Client: A lysine stands out on the target helix at this site, with both greasy and acidic binder side chains gathered around it. The target is a putative lipoprotein from Desulfobacteraceae, and the design is a 92-residue minibinder.

Target: MNQVINLLKALTEKLYKKNPSELQKIEGRTIESSIDRIFKCPSYEKHKELDFKDSTDAILLGFEPEFKGDRIFAMMYGLYTMIHKSYNNKCELFMLDYLNEQNLYNSARNIEIFVWRLKTRHMTNGRLVILTNSFEDDVKNLSYERIFGKLISLQDTMALIVAGRSGRVIKEVIQIAGMTFFPISI

Starting binder: DLDFLERFLLDEERFRRLFRNPEIRRLFRRYPSFRRLVRAIFREVREQARRRGPSFAGSPELRRYARVLYRNARAFLDDEDDFRLFLRLVRQ

How do they meet?

Consultant: Every structure and binding outcome here comes from computation, not measurement. That lysine is target K150, flanked by binder A75, F76 and D78. The binder's fourth and fifth helices lie along the target helix, from R146 past L154, T157 and L160 to G164 and R165. Each step mutates the incumbent, meaning the best binder so far.

Client: Tell me plainly whether R51→E + N72→L helps or harms binding.

Consultant: Harms, and badly, in the prediction. Binder R51, in helix 4, hydrogen-bonds to the target's G164 backbone, and N72, in helix 5, to target S153 and T157. Neither replacement side chain can donate such bonds, which may explain why the variant has no reliable placement.

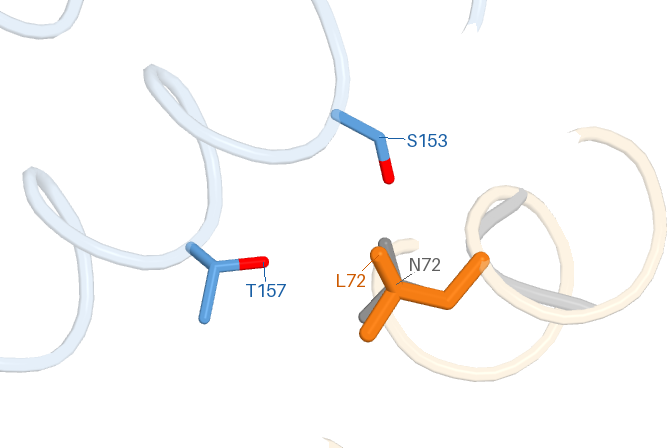
N72→L near target S153 and T157, overlaid on the earlier pose, with the old side chain gray, the new orange and target residues blue. The close-ups each come from a single predicted structure, whose polar contacts are dashed; a bond that most other predictions lack is treated as absent in the text.

Client: Suppose L37→F + A75→H were present. Would this become a poorer binder?

Consultant: Yes, a far poorer one is predicted. Binder L37 rests against target L154, and A75 against G149 and K150. Both mutations add bulk, so crowding is plausible, though there is no trustworthy pose to confirm it.

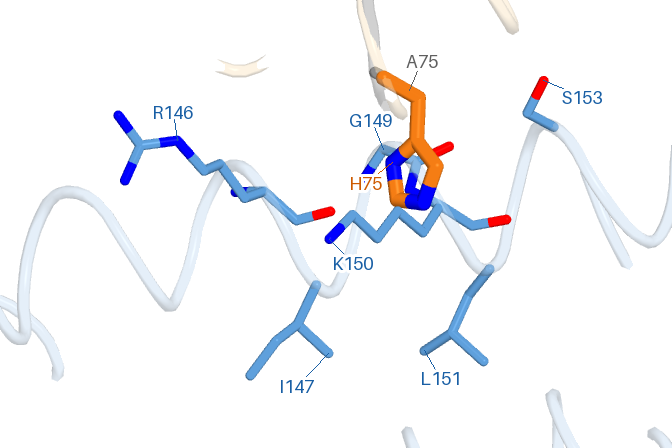
A75→H, overlaid on the earlier pose, near target R146, G149, K150 and S153.

Client: Relative to the incumbent, would E61→I + D78→G be expected to raise or lower binding?

Consultant: Lower it, most likely. Binder E61 only grazes target V169, but D78, in a loop, forms salt bridges with target R146 and K150. The new contacts are uncertain; losing that acid is a reasonable suspect.

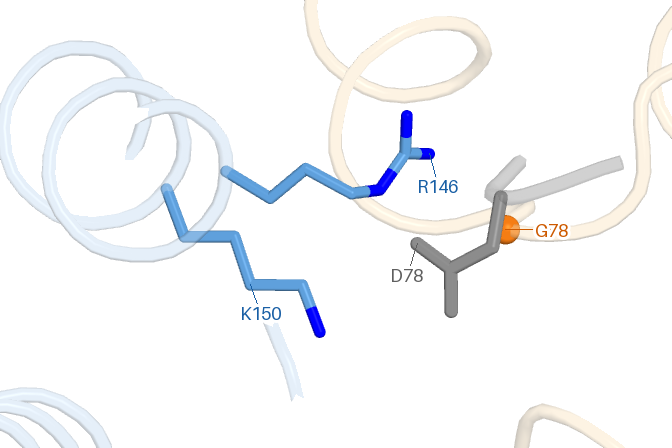
D78→G beside target R146 and K150.

Client: Does R51→N + F76→K help or harm?

Consultant: It harms predicted binding greatly, leaving no convincing fit. Binder F76 lies against target K150 and L154, so lysine would bring positive charge to a greasy, already positive spot. Asparagine may also be too short for R51's bond to target G164.

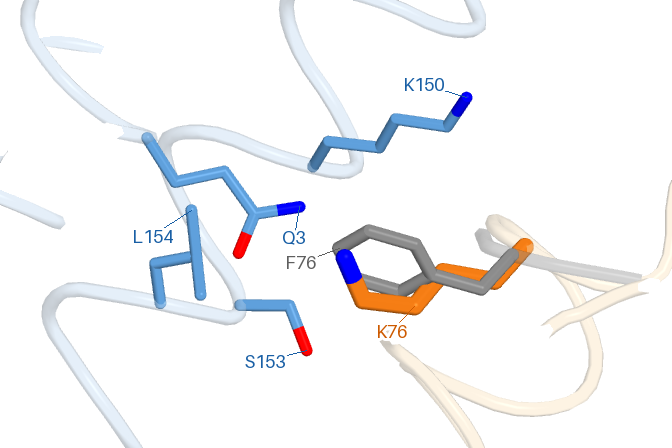
F76→K, overlaid on the earlier pose, near target Q3, K150, S153 and L154.

Client: With R71→H + A75→Q, would the binder be poorer?

Consultant: Yes, a poorer one, as modelled. Binder R71 pairs with target D156, despite the like charge of R109 nearby. Histidine probably gives up that salt bridge, and glutamine may crowd A75's spot against target G149, but the variant's placement is unresolved.

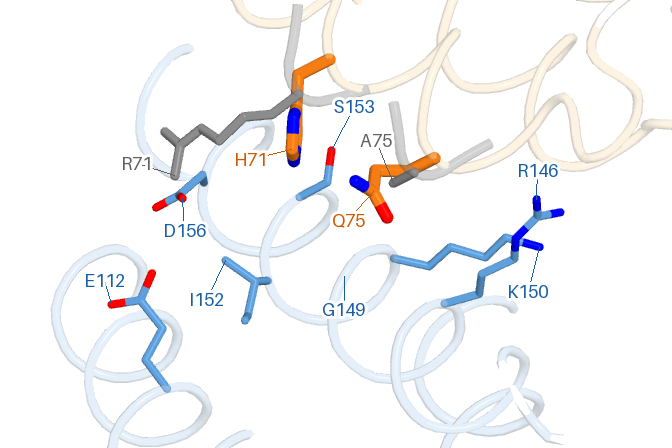
R71→H + A75→Q near target G149, K150, S153 and D156.

Client: Would E47→R + D78→E be expected to raise or lower binding?

Consultant: Raise it, most likely, making this the incumbent. Binder E47 has no lasting contact, whereas R47 hydrogen-bonds to the target's G164 backbone and leans on R165. E78 keeps the salt bridge to target K150 and trades the one to R146 for packing and a backbone hydrogen bond. Binder Q48 stops packing against G164. Extra reach could help at either mutated position.

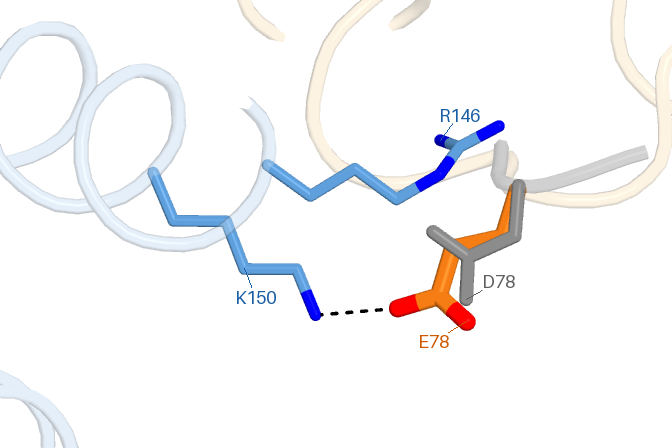
D78→E beside target R146 and K150.

Client: Tell me whether L77→F + E78→K helps or harms.

Consultant: Harms, severely, by prediction. Binder loop residue L77 just brushes target R146, while E78 pairs with K150. No dependable pose emerges, but a lysine facing those basic residues would presumably be repelled.

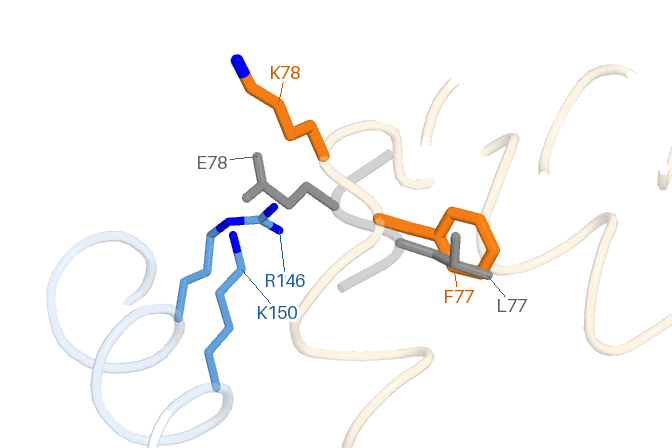
L77→F + E78→K beside target R146 and K150.

Client: Suppose the binder carried Q48→H + Y65→S. Would it be poorer?

Consultant: Yes, much poorer is the expectation, with no clear docking position. Binder Q48 hydrogen-bonds to the target's G164 backbone, and Y65 covers L160. Serine probably leaves that leucine exposed, though histidine may share the blame.

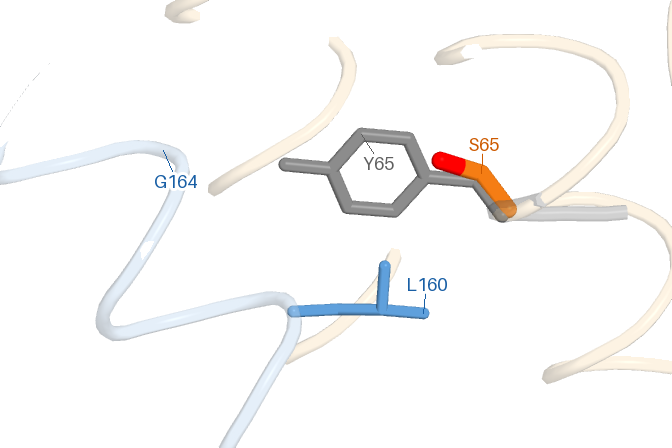
Y65→S, overlaid on the earlier pose, near target L160 and G164.

Client: Against the incumbent, should N72→Y + E78→K raise or lower binding?

Consultant: Lower it sharply, the prediction says, and the fit becomes uncertain. Binder N72 hydrogen-bonds to target T157, where a tyrosine ring may lack room. Lysine again puts like charge near target R146 and K150.

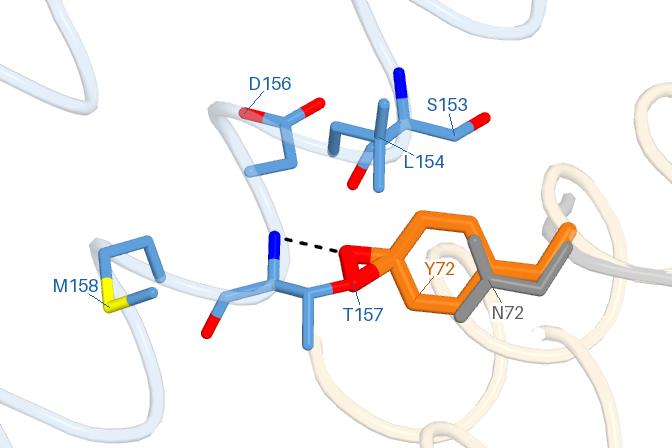
N72→Y near target S153, L154, D156 and T157.

Client: Is S33→H + Q48→S a help or a harm?

Consultant: A large predicted harm. In helix 4, binder S33 hydrogen-bonds to target Q3, and Q48 to the G164 backbone. Histidine may be too bulky or serine too short; without a credible pose, the contacts cannot decide.

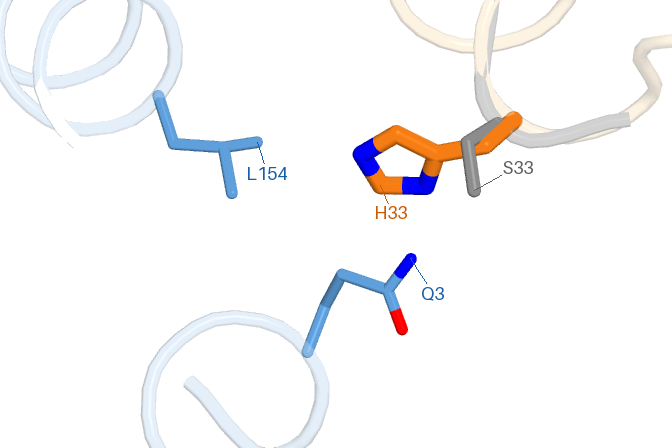
S33→H near target Q3 and L154.

Client: Suppose S33→D + E44→N were present. A poorer binder?

Consultant: No, a better one is predicted, and it becomes the incumbent. Binder D33 retains the hydrogen bond to target Q3. N44 still contacts target I161 and now bonds to its backbone, plausibly because an amide can donate where a carboxylate cannot. Binder V68 gains contact with target D156, while Q48 loses its G164 bond. Neither mutation can be credited alone.

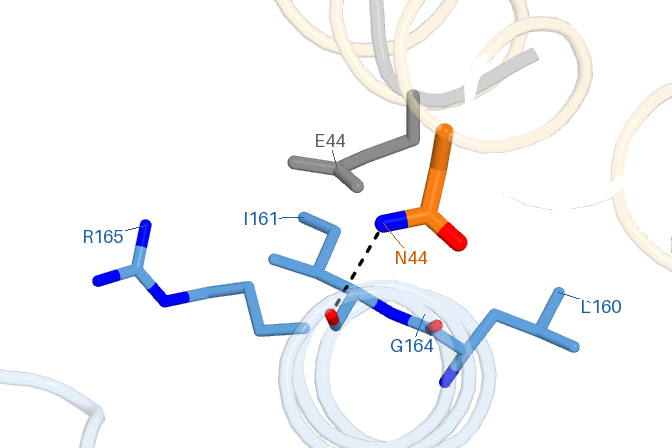
E44→N near target L160, I161, G164 and R165.

Client: Would you expect V68→K + R71→E to raise or lower binding?

Consultant: Lower it, most likely by a lot. Binder K68 keeps valine's contacts with target D156, T157 and L160 and adds a salt bridge to D156, and Q48 regains its bond. But R71's bridges to target E112 and D156 vanish, with E71 merely skimming S153. That loss, or burying a lysine, may outweigh the gains.

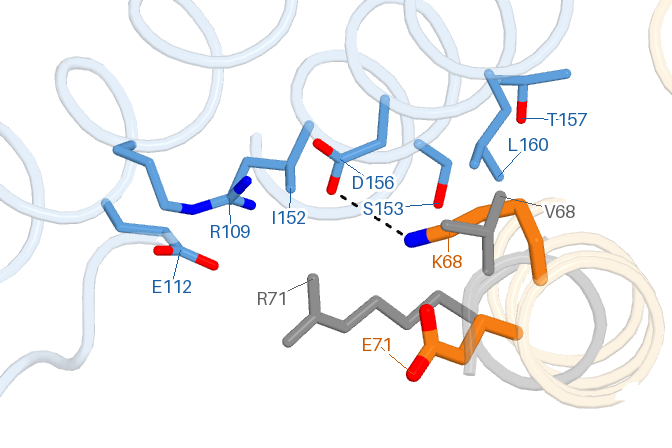
V68→K + R71→E near target E112, S153, D156, T157 and L160.

Client: Plainly, does Q48→I + R51→E help or harm?

Consultant: Harms, as computed. Binder I48 sits against target G164 as glutamine does, but E51 loses arginine's bond to that backbone and finds no stable partner. Binder V68 also slips off target D156. The missing donor is a likely contributor.

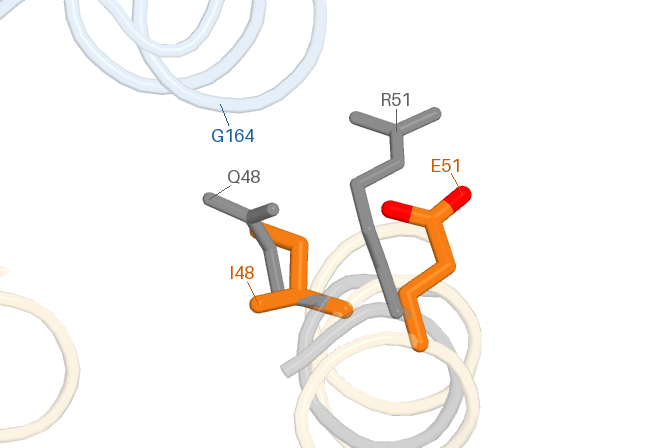
Q48→I + R51→E near target G164, with the old binder overlaid on the new pose.

Client: Would R52→E + R64→P make a poorer binder?

Consultant: Yes, far poorer in the prediction. Binder position 52 has no firm contact either way. R64 touches target L160 and I170 and pairs with E172; proline keeps only L160 and may distort helix 5. Binder N72 gains a bond to target S153, but V68 leaves T157.

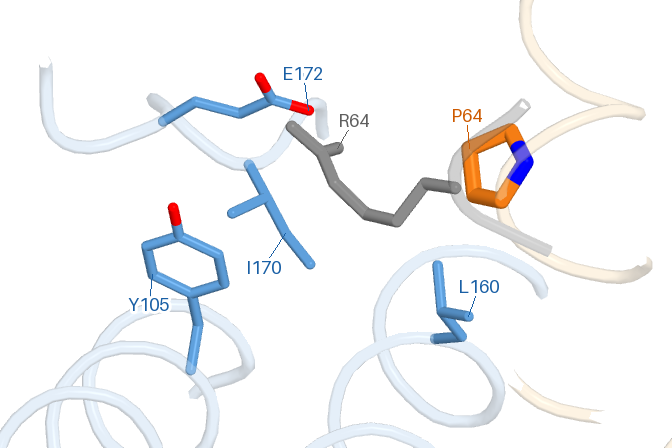
R64→P near target L160, I170 and E172.

Client: Relative to the incumbent, is N44→S + N72→D expected to raise or lower binding?

Consultant: Raise it, most likely, so both mutations carry forward. Binder S44 exchanges the contacts with target I161 for a hydrogen bond to the L160 backbone. D72 keeps target T157 and adds side-chain and backbone bonds to S153, while binder R64 bonds to the I170 backbone. These small polar groups may fit the helix more closely.

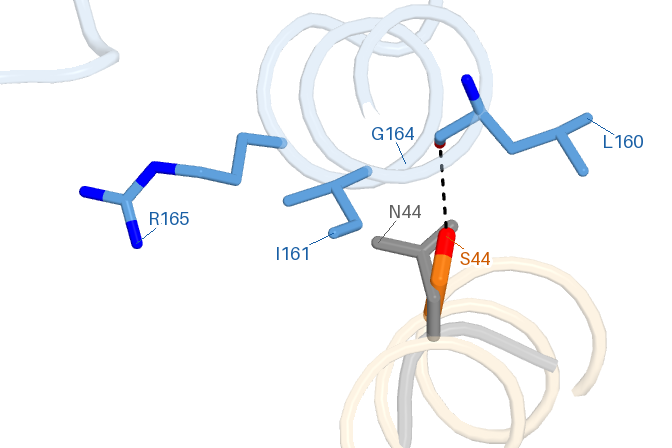
N44→S near target L160, I161, G164 and R165.

Client: Tell me whether Y65→W + F76→L helps or harms.

Consultant: Harms, heavily, with no settled pose predicted. Binder Y65 both covers target L160 and bonds to its backbone, and F76 lies across K150 and L154. Tryptophan lacks the hydroxyl and leucine the flat ring, suggesting that greasiness alone is not enough.

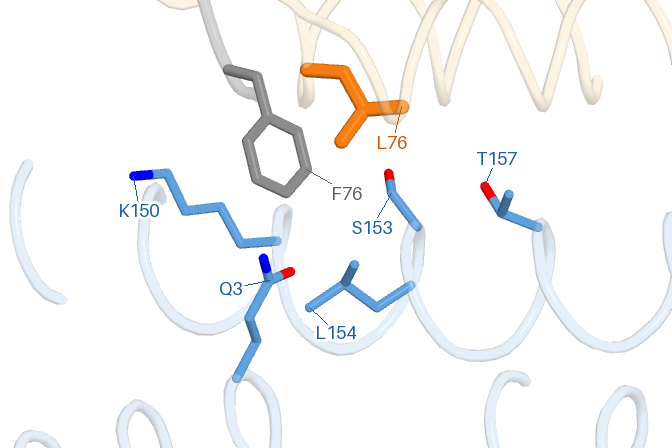
F76→L near target K150, S153, L154 and T157.

Client: Suppose R52→M + D72→N were present. Would the binder be poorer?

Consultant: No, a better one by prediction, and the new incumbent. Binder R52 only grazes target G167, R168 and V169, and M52 holds no contact. N72 keeps just the T157 bond, and binder R64 loses its bond to target I170. The contacts do not explain this gain, though removing positive charge near R168 might contribute.

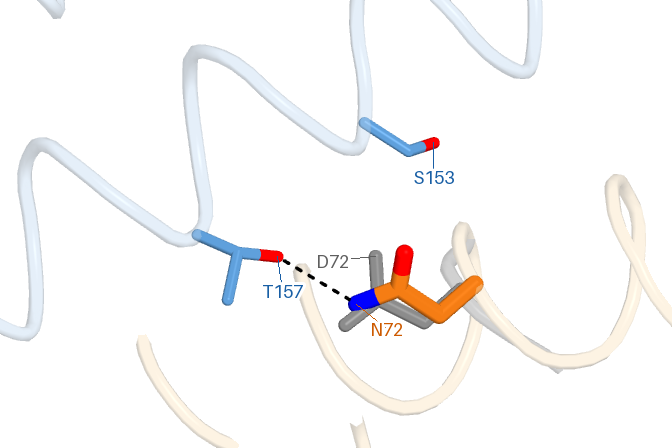
D72→N beside target S153 and T157.

Client: Which design is best overall?

Consultant: That one, predicted to bind far better than the start, with a confidently modelled interface. It carries S33→D + E44→S + E47→R + R52→M + D78→E.

Final binder: DLDFLERFLLDEERFRRLFRNPEIRRLFRRYPDFRRLVRAIFRSVRRQARRMGPSFAGSPELRRYARVLYRNARAFLEDEDDFRLFLRLVRQ

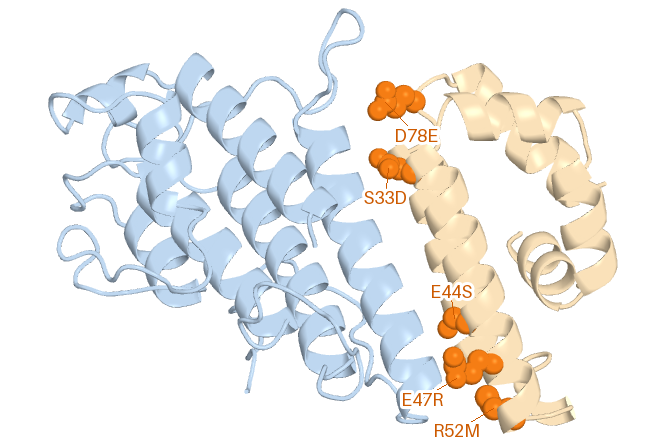
The final complex, with the target pale blue, the binder pale orange and side chains that differ from the start as orange spheres.

Client: So what does this target want from a binder?

Consultant: Mutations come in pairs here, so single-position preferences are inferences. The predictions favor a hydrophobic middle: binder L37, I41 and V68 along target L154, T157 and L160, with Y65 over L160, F76 against K150 and L154, and a small A75. They favor compact polar residues alongside: aspartate at 33 by target Q3, serine at 44 by I161, and asparagine or aspartate at 72 facing T157.

Around the edges, they favor binder glutamate at 78 for target R146 and K150, arginines at 47 and 51 near G164 and R165, R71 for D156, and R64, joined by R67, for E172. They disfavor designs with lysine at 68, 76 or 78, glutamate at 51 or 71, proline at 64, a replacement for Y65, or added bulk at 72 and 75.